Client: A tyrosine flanked by acidic and hydrophobic residues marks the site on my target, a cupin domain-containing protein from Psychrobacillus.

The target sequence is: MEYELLSPSSGKQMSFFKMIVSPGDGTEDPLMFHGGEECGFMLVGSLRLEIEGEVYFIDEGDSIYFDSSLPHRFTNDGDTNAVAVWTMTHSF

My starting nanobody is: DVQLQASGGGSVQAGGSLRLSCVASQNIDSFNFMGWYRQVPGSQRERVALIGDRIILYAGSVEGRFTISRDNAKNSIYLQMNNLKPEDSAVYYCRAKGDGDYWGQGTQVTVSS

Structure prediction before any mutation:
Amino acid sequence: MEYELLSPSSGKQMSFFKMIVSPGDGTEDPLMFHGGEECGFMLVGSLRLEIEGEVYFIDEGDSIYFDSSLPHRFTNDGDTNAVAVWTMTHSF
Amino acid sequence: DVQLQASGGGSVQAGGSLRLSCVASQNIDSFNFMGWYRQVPGSQRERVALIGDRIILYAGSVEGRFTISRDNAKNSIYLQMNNLKPEDSAVYYCRAKGDGDYWGQGTQVTVSS
Repeated sequence: MEYELLSPSSGKQMSFFKMIVSPGDGTEDPLMFHGGEECGFMLVGSLRLEIEGEVYFIDEGDSIYFDSSLPHRFTNDGDTNAVAVWTMTHSF
Repeated sequence: DVQLQASGGGSVQAGGSLRLSCVASQNIDSFNFMGWYRQVPGSQRERVALIGDRIILYAGSVEGRFTISRDNAKNSIYLQMNNLKPEDSAVYYCRAKGDGDYWGQGTQVTVSS
């Protein structure tokens, strides 16, 4: 799972980055959660998002908003790279 | 059992607007999400938009034109459809998912050029 930071590297309340997720890759731990909000836009491929036991698929061209304080996990269950632009807020 | 009553469909010219409503027979706080799907004859049902307490998801085909919203006090979700295109013509179905998975009867949207 690769990230390309598109926003300033430090001292800001928001991150904006490009994600590249290889087939079968994703976040290892469903304990990924932090205060804030996330928005994503799917450029290529699809991602599986699990939030509190519910599964959502974010397909190419889709957009998503969610409260990132909830435990969540991303995986690429497809056969090709998934590419998305992503932003998240940070809390103090 | 959960009942979902969809309404607000109709015929409109391209560029027009419609607002769909879906009323649930119970408190919608208990669902993980509700949403709108659409189907054209001969095709699979396509996800249009989803909304839950802390999640919103839009299909790329409707982004920027459609807005999903929720009113917990009325046990309802809505789909505001602006700048309608002939490609948006379909039967629109309301869905609610939590412990169970429930679907409404659908409402027809027809957009003429």

Consultant: That is the target's Tyr56, on a strand facing the binder's CDR2. Numbering runs sequentially along each chain, rather than by an antibody scheme. Every structure and binding effect here is computed, and none is measured. Each trial changes the binder and is compared with the baseline, the best design so far.

Client: What is your verdict on I55S: a help, a hindrance or neither?

Consultant: A large predicted hindrance. Ile55, in CDR2, rests against the target's Tyr56, Ile64 and Phe66. With serine, no reliable bound arrangement emerges. A small polar side chain probably leaves that hydrophobic patch unfilled.

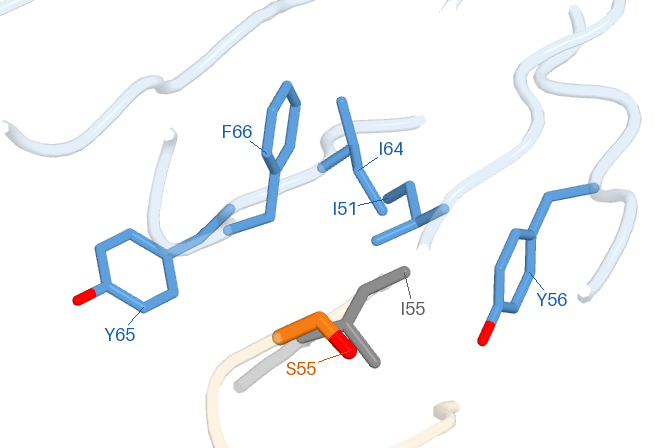
I55S beside target Ile51, Tyr56, Ile64, Tyr65 and Phe66, with the old side chain gray, the new one orange and target residues blue. These views use one predicted model apiece and draw its polar contacts as dashes; the discussion ignores those that don't recur across predictions.

Client: Is it true that I56V would leave binding unaffected?

Consultant: Yes, essentially unaffected in the prediction. This CDR2 isoleucine forms a backbone hydrogen bond with the target's Tyr65 and lies against that residue. Valine does both, so the extra methyl group seems dispensable.

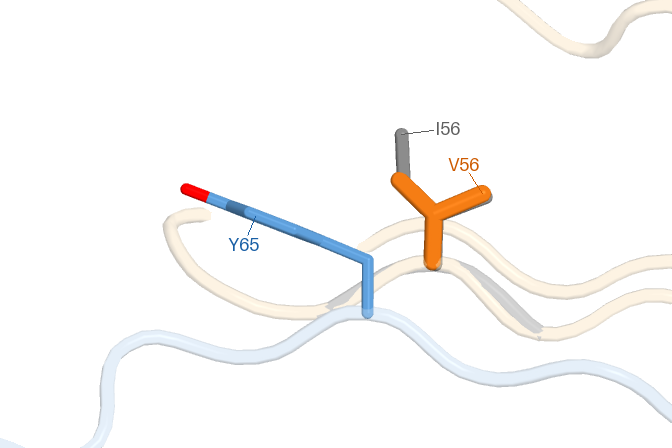
I56V next to target Tyr65.

Client: Is L57I expected to increase affinity?

Consultant: Yes, an increase is expected. Leu57, in CDR2, packs against the target's Ile64, while isoleucine also reaches target Tyr56 and Ile58. Branching nearer the backbone seems to fit this hydrophobic surface better. The binder's Arg47 loses its salt bridge to target Asp59, and its Ile56 stops packing against target Tyr65, but L57I still joins the baseline.

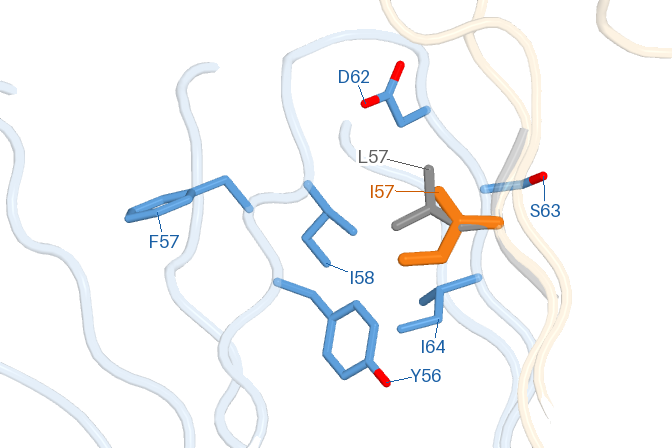
L57I among target Tyr56, Phe57, Ile58, Asp62, Ser63 and Ile64.

Client: Explain what L50K does to binding.

Consultant: It sharply impairs predicted binding. Leu50, in CDR2, leans on the target's Tyr56, and the lysine variant has no dependable docked structure. A charge may be costly to accommodate in this nonpolar spot.

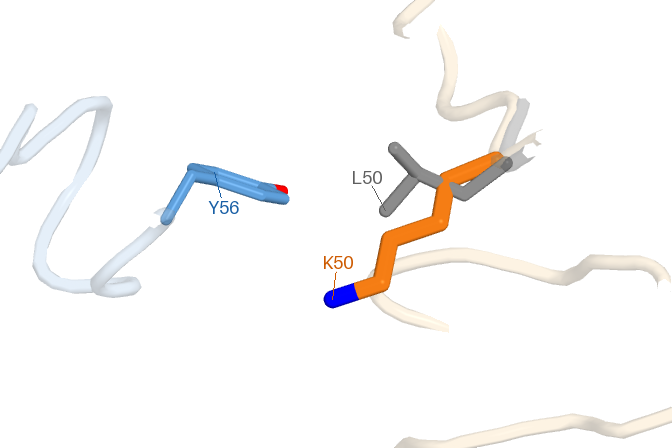
L50K near target Tyr56.

Client: F33L: good idea or bad idea for binding?

Consultant: Bad idea; modelled binding drops steeply. Phe33, in CDR1, covers the target's Glu54 and Tyr56, whereas leucine reaches only the tyrosine. The broad ring apparently matters, and renewed packing of binder Ile56 on target Tyr65 does not compensate.

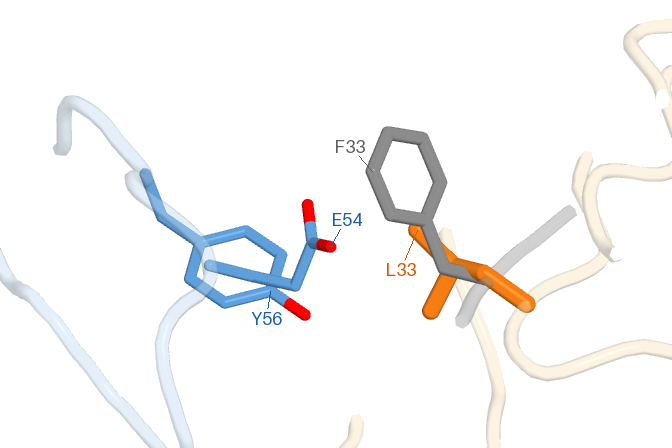
F33L with target Glu54 and Tyr56.

Client: Would you call N32H a help, a hindrance or neither?

Consultant: Neither, according to the prediction. Asn32, in CDR1, hydrogen-bonds to the target's Glu54 and packs against it. Histidine, also a hydrogen-bond donor, does the same. Binder Ile56 regains its packing on target Tyr65, but the baseline stays.

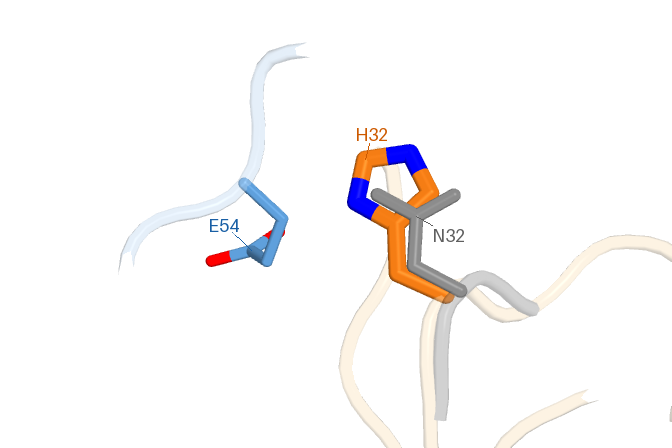
N32H beside target Glu54.

Client: Would L50Y leave binding as it is?

Consultant: No, binding is predicted to drop. Tyrosine lies against the target's Tyr56 as leucine does, and binder Ile56 again meets target Tyr65. The contacts don't explain the loss, though the ring may be too bulky here.

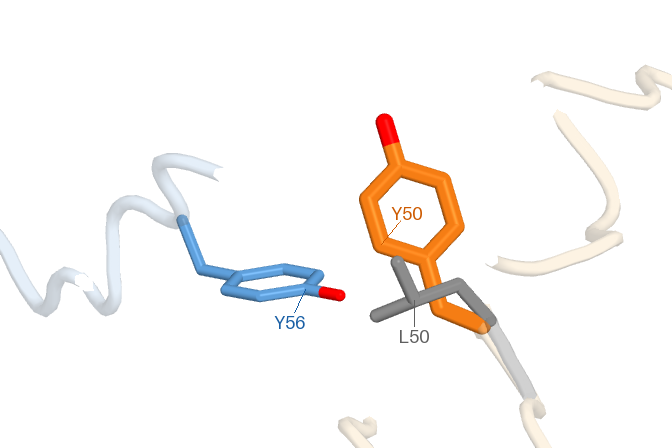
L50Y against target Tyr56.

Client: Should I expect higher affinity from I57F?

Consultant: No; a large decrease is expected. Ile57 nestles among the target's Tyr56, Ile58 and Ile64, and phenylalanine yields no trustworthy bound structure. It is still hydrophobic, so size or shape is the likely problem.

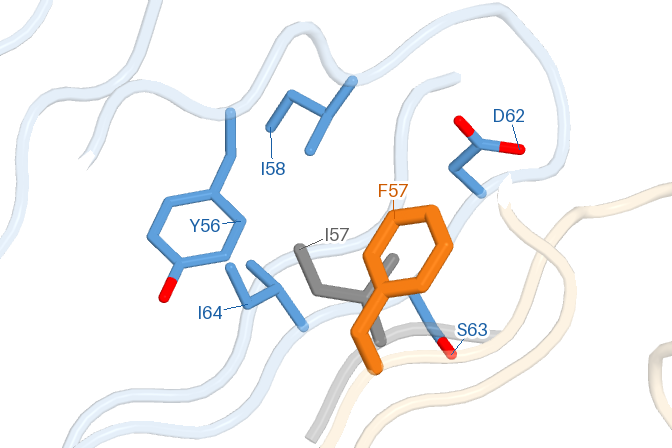
I57F among target Tyr56, Ile58, Asp62, Ser63 and Ile64.

Client: What does L50R do to binding?

Consultant: It greatly impairs computed binding. Arginine gives up leucine's packing on the target's Tyr56 for a hydrogen bond to the target's Phe57 backbone and a salt bridge with its Asp62. Meanwhile the binder's framework Arg47 switches from target Asp62 to Asp59. The new salt bridge thus seems to displace an existing one, while putting charge in a nonpolar spot.

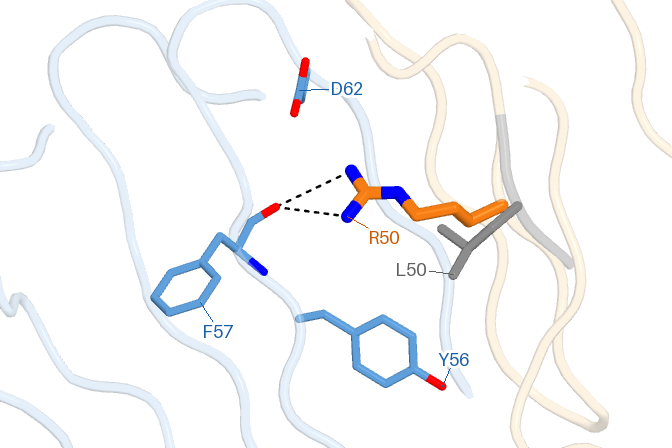
L50R with target Tyr56, Phe57 and Asp62.

Client: Is I55F a good idea or a bad one?

Consultant: Neither, really; predicted binding holds steady. Phenylalanine keeps isoleucine's contacts with the target's Tyr56 and Phe66 and trades Ile64 for Ile51. In CDR1, Asn32 loses its hydrogen bond to target Glu54, and Phe33 its packing there. Set beside serine, this suggests that position 55 needs hydrophobic bulk but allows different shapes.

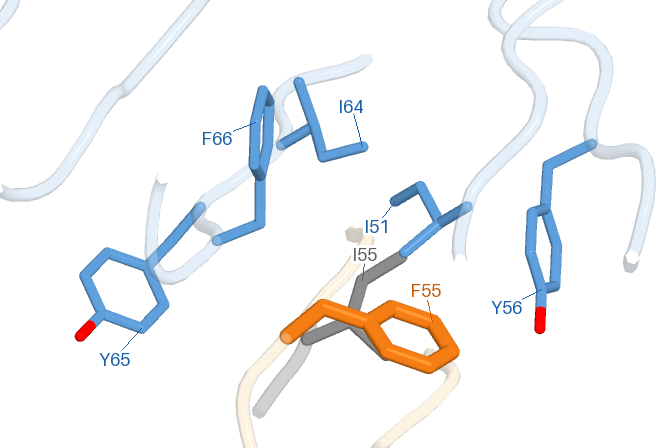
I55F beside target Ile51, Tyr56, Ile64, Tyr65 and Phe66.

Client: And your verdict on I56W?

Consultant: A predicted help. In the baseline, Ile56 holds the target's Tyr65 only by backbone hydrogen bonding. Tryptophan keeps that and adds packing against the tyrosine. Isoleucine's return to this contact in other trials brings no gain, so the broad aromatic face is probably what counts. The baseline becomes L57I+I56W.

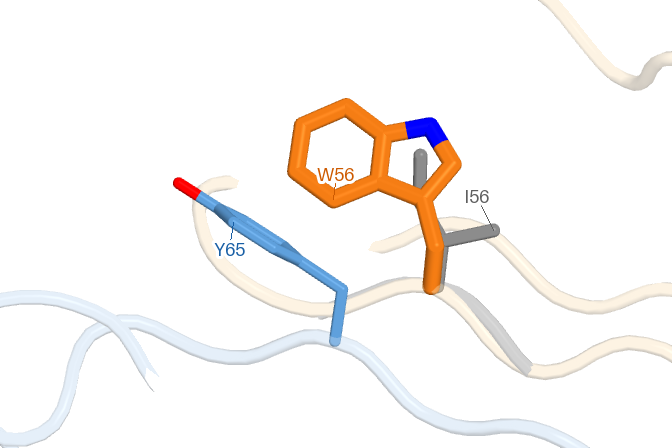
I56W next to target Tyr65.

Client: Is it true that R54T would make no difference to binding?

Consultant: Yes, essentially none is predicted. Arg54, in CDR2, has a backbone hydrogen bond and a salt bridge with the target's Asp67, and packs against both Asp67 and Leu70. Threonine loses the salt bridge, keeps the rest and hydrogen-bonds to target Glu52, while binder Ile57 slips off target Ile58. The charge appears replaceable, though the baseline keeps arginine.

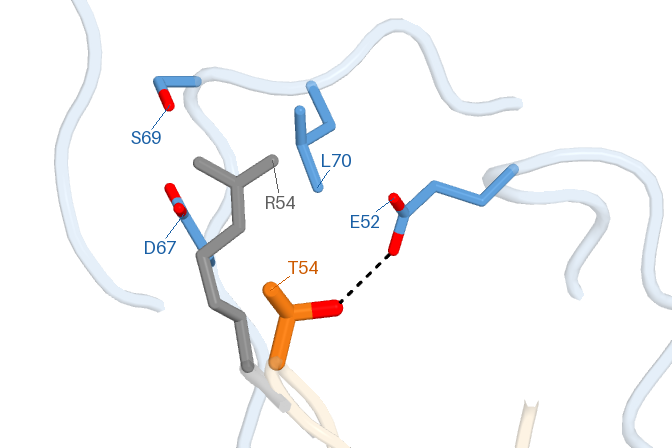
R54T with target Glu52, Asp67, Ser69 and Leu70.

Client: With Trp56 in the binder, is I57F expected to increase affinity?

Consultant: No; a large decrease is again expected. Phenylalanine keeps isoleucine's contacts with the target's Ile58 and Ile64, but exchanges Tyr56 for Asp62. Binder Phe33 also leaves target Tyr56, and hydrogen bonds from binder Asn32 to target Glu54 and from binder Arg47 to the target's Phe57 backbone disappear. New contacts elsewhere don't make up for this. The ring seems to push the interface out of its preferred fit.

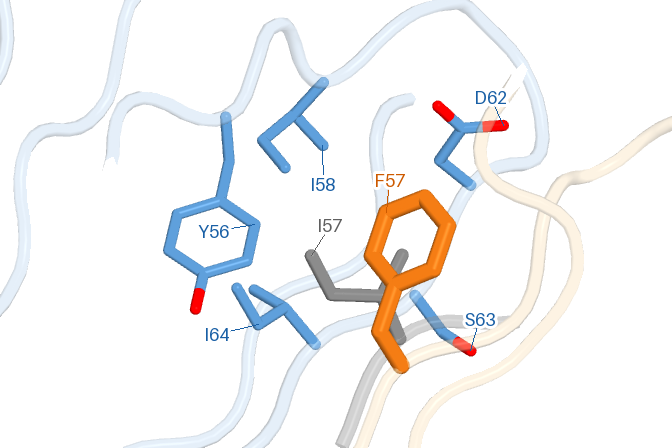
I57F in the Trp56 design, among target Tyr56, Ile58, Asp62, Ser63 and Ile64.

Client: Explain the effect of K97R on binding.

Consultant: It leaves modelled binding about unchanged. Lys97, in CDR3, forms a salt bridge with the target's Glu54. Arginine preserves it and adds some packing on that glutamate, so either positive side chain seems to serve.

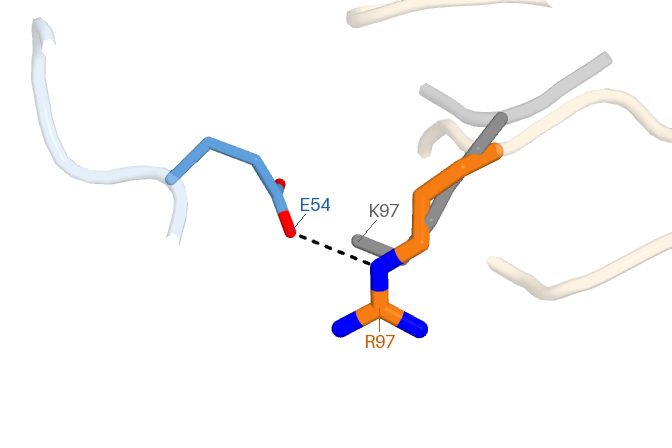
K97R facing target Glu54.

Client: A59L: good idea or bad?

Consultant: Bad idea; predicted binding falls a long way. Ala59, in CDR2, only grazes the target's Gly61 and Asp62. Leucine just brushes Asp62, and binder Glu63 comes to rest on target Phe41. These contacts don't account for so large a loss, though the added bulk may disturb the binder's local shape.

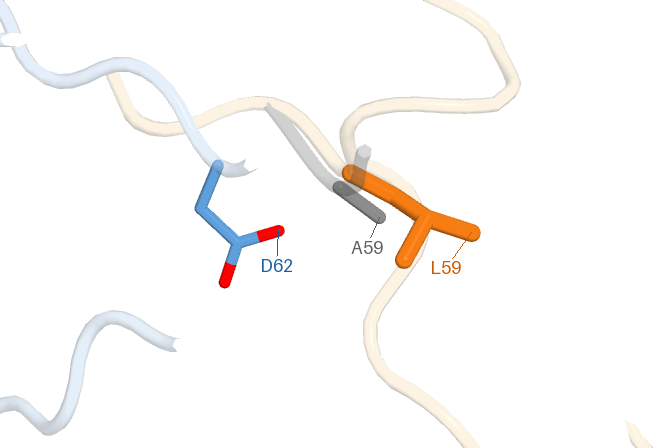
A59L near target Asp62.

Client: On the present baseline, is L50K a help, a hindrance or neither?

Consultant: Once more, a large predicted hindrance. Leucine's packing on the target's Tyr56 goes, and lysine finds no lasting partner. Binder Arg47 gains a salt bridge to target Asp59 but loses its hydrogen bond to the target's Phe57 backbone. Binder Lys97 parts from target Glu54, and binder Asp53 ends up near the like-charged target Glu52. A charge here seems to unsettle the wider interface.

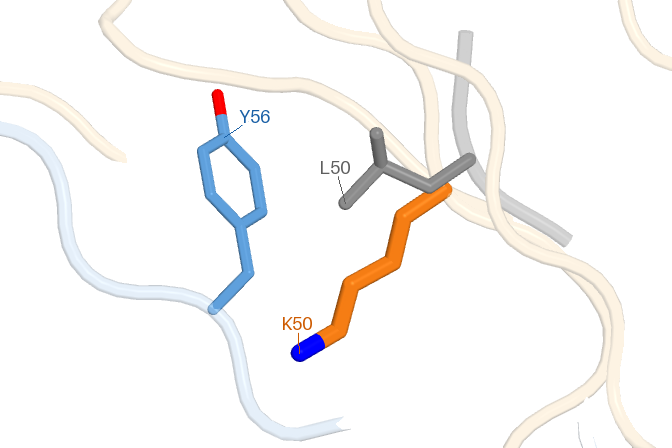
L50K in the Trp56 design, near target Tyr56.

Client: Would binding be unaffected by N32L?

Consultant: Yes, essentially, as modelled. Leucine replaces asparagine's hydrogen bond to the target's Glu54 with packing, so that bond appears optional. Binder Ile55 also loses touch with target Ile64 and Phe66, and binder Ile57 with target Ile58; why that costs so little is unclear.

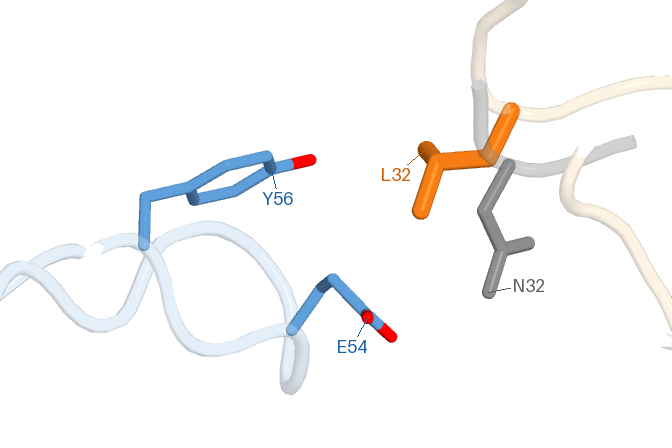
N32L with target Glu54 and Tyr56.

Client: Is N32R expected to raise affinity?

Consultant: No; no real change is expected. Arginine turns the hydrogen bond with the target's Glu54 into a salt bridge. That glutamate already pairs with binder Lys97 in the baseline, which may be why another positive charge adds little.

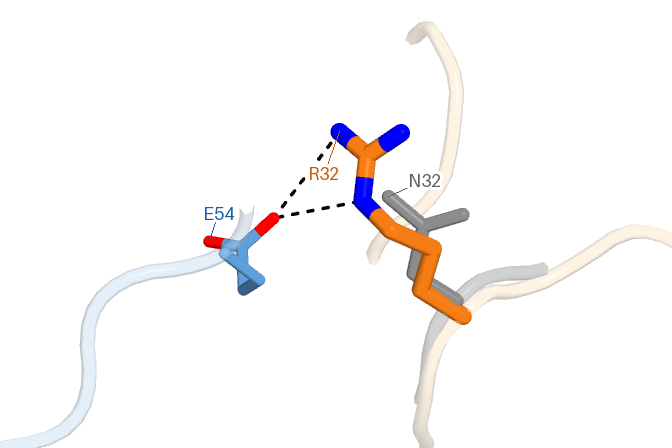
N32R beside target Glu54.

Client: Explain what L50V does to binding.

Consultant: It leaves predicted binding much the same. The shorter valine scarcely reaches the target's Tyr56, where leucine packs. Close contact therefore seems unnecessary, and the losses with lysine, arginine and tyrosine more likely reflect unwelcome charge or bulk.

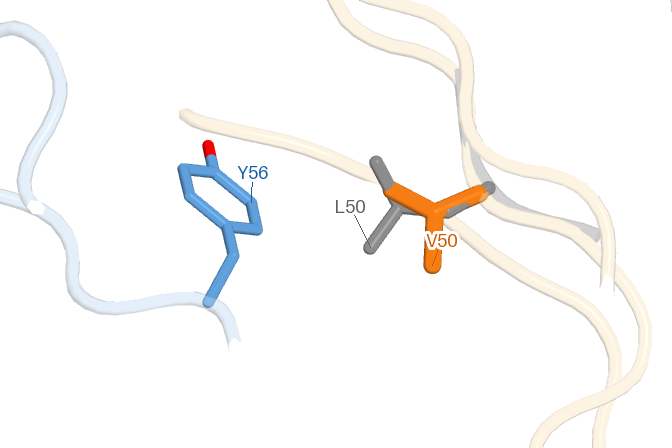
L50V near target Tyr56.

Client: Which design comes out best overall?

Consultant: L57I+I56W, which is predicted to bind far better than the start, with a confidently modelled interface.

Its sequence is: DVQLQASGGGSVQAGGSLRLSCVASQNIDSFNFMGWYRQVPGSQRERVALIGDRIWIYAGSVEGRFTISRDNAKNSIYLQMNNLKPEDSAVYYCRAKGDGDYWGQGTQVTVSS

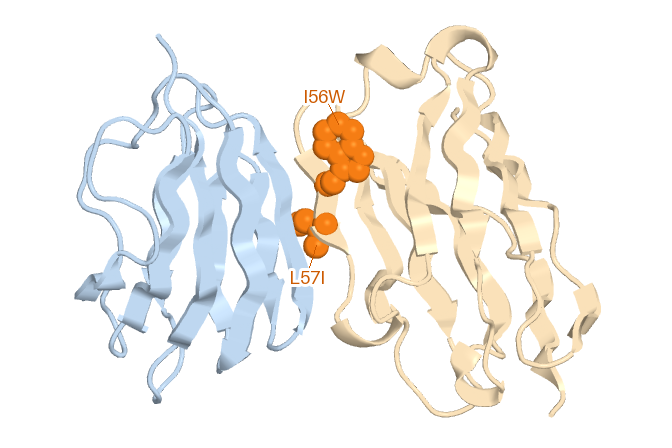
The final complex, with the target pale blue, the binder pale orange and the side chains at Trp56 and Ile57 as orange spheres.

Client: So what does this target want from a binder?

Consultant: The predictions favor a CDR2 that runs along the target's strand, with binder positions 54, 56 and 58 making backbone hydrogen bonds to target Asp67, Tyr65 and Ser63. Around the target's Tyr56 and Ile64, they favor well-fitted hydrophobic side chains on the binder: isoleucine at 57, isoleucine or phenylalanine at 55, phenylalanine at 33 and a compact aliphatic residue at 50. Tryptophan at binder position 56 is preferred against target Tyr65.

The favored design also pairs binder Arg47 with target Asp62, and binder Lys97 with target Glu54, where arginine does equally well. Binder positions 32 and 54 tolerate the alternatives tried, and extra salt bridges bring no predicted gain. The changes to avoid in the binder are serine at 55, leucine at 33 or 59, phenylalanine at 57, and a positive charge or tyrosine at 50.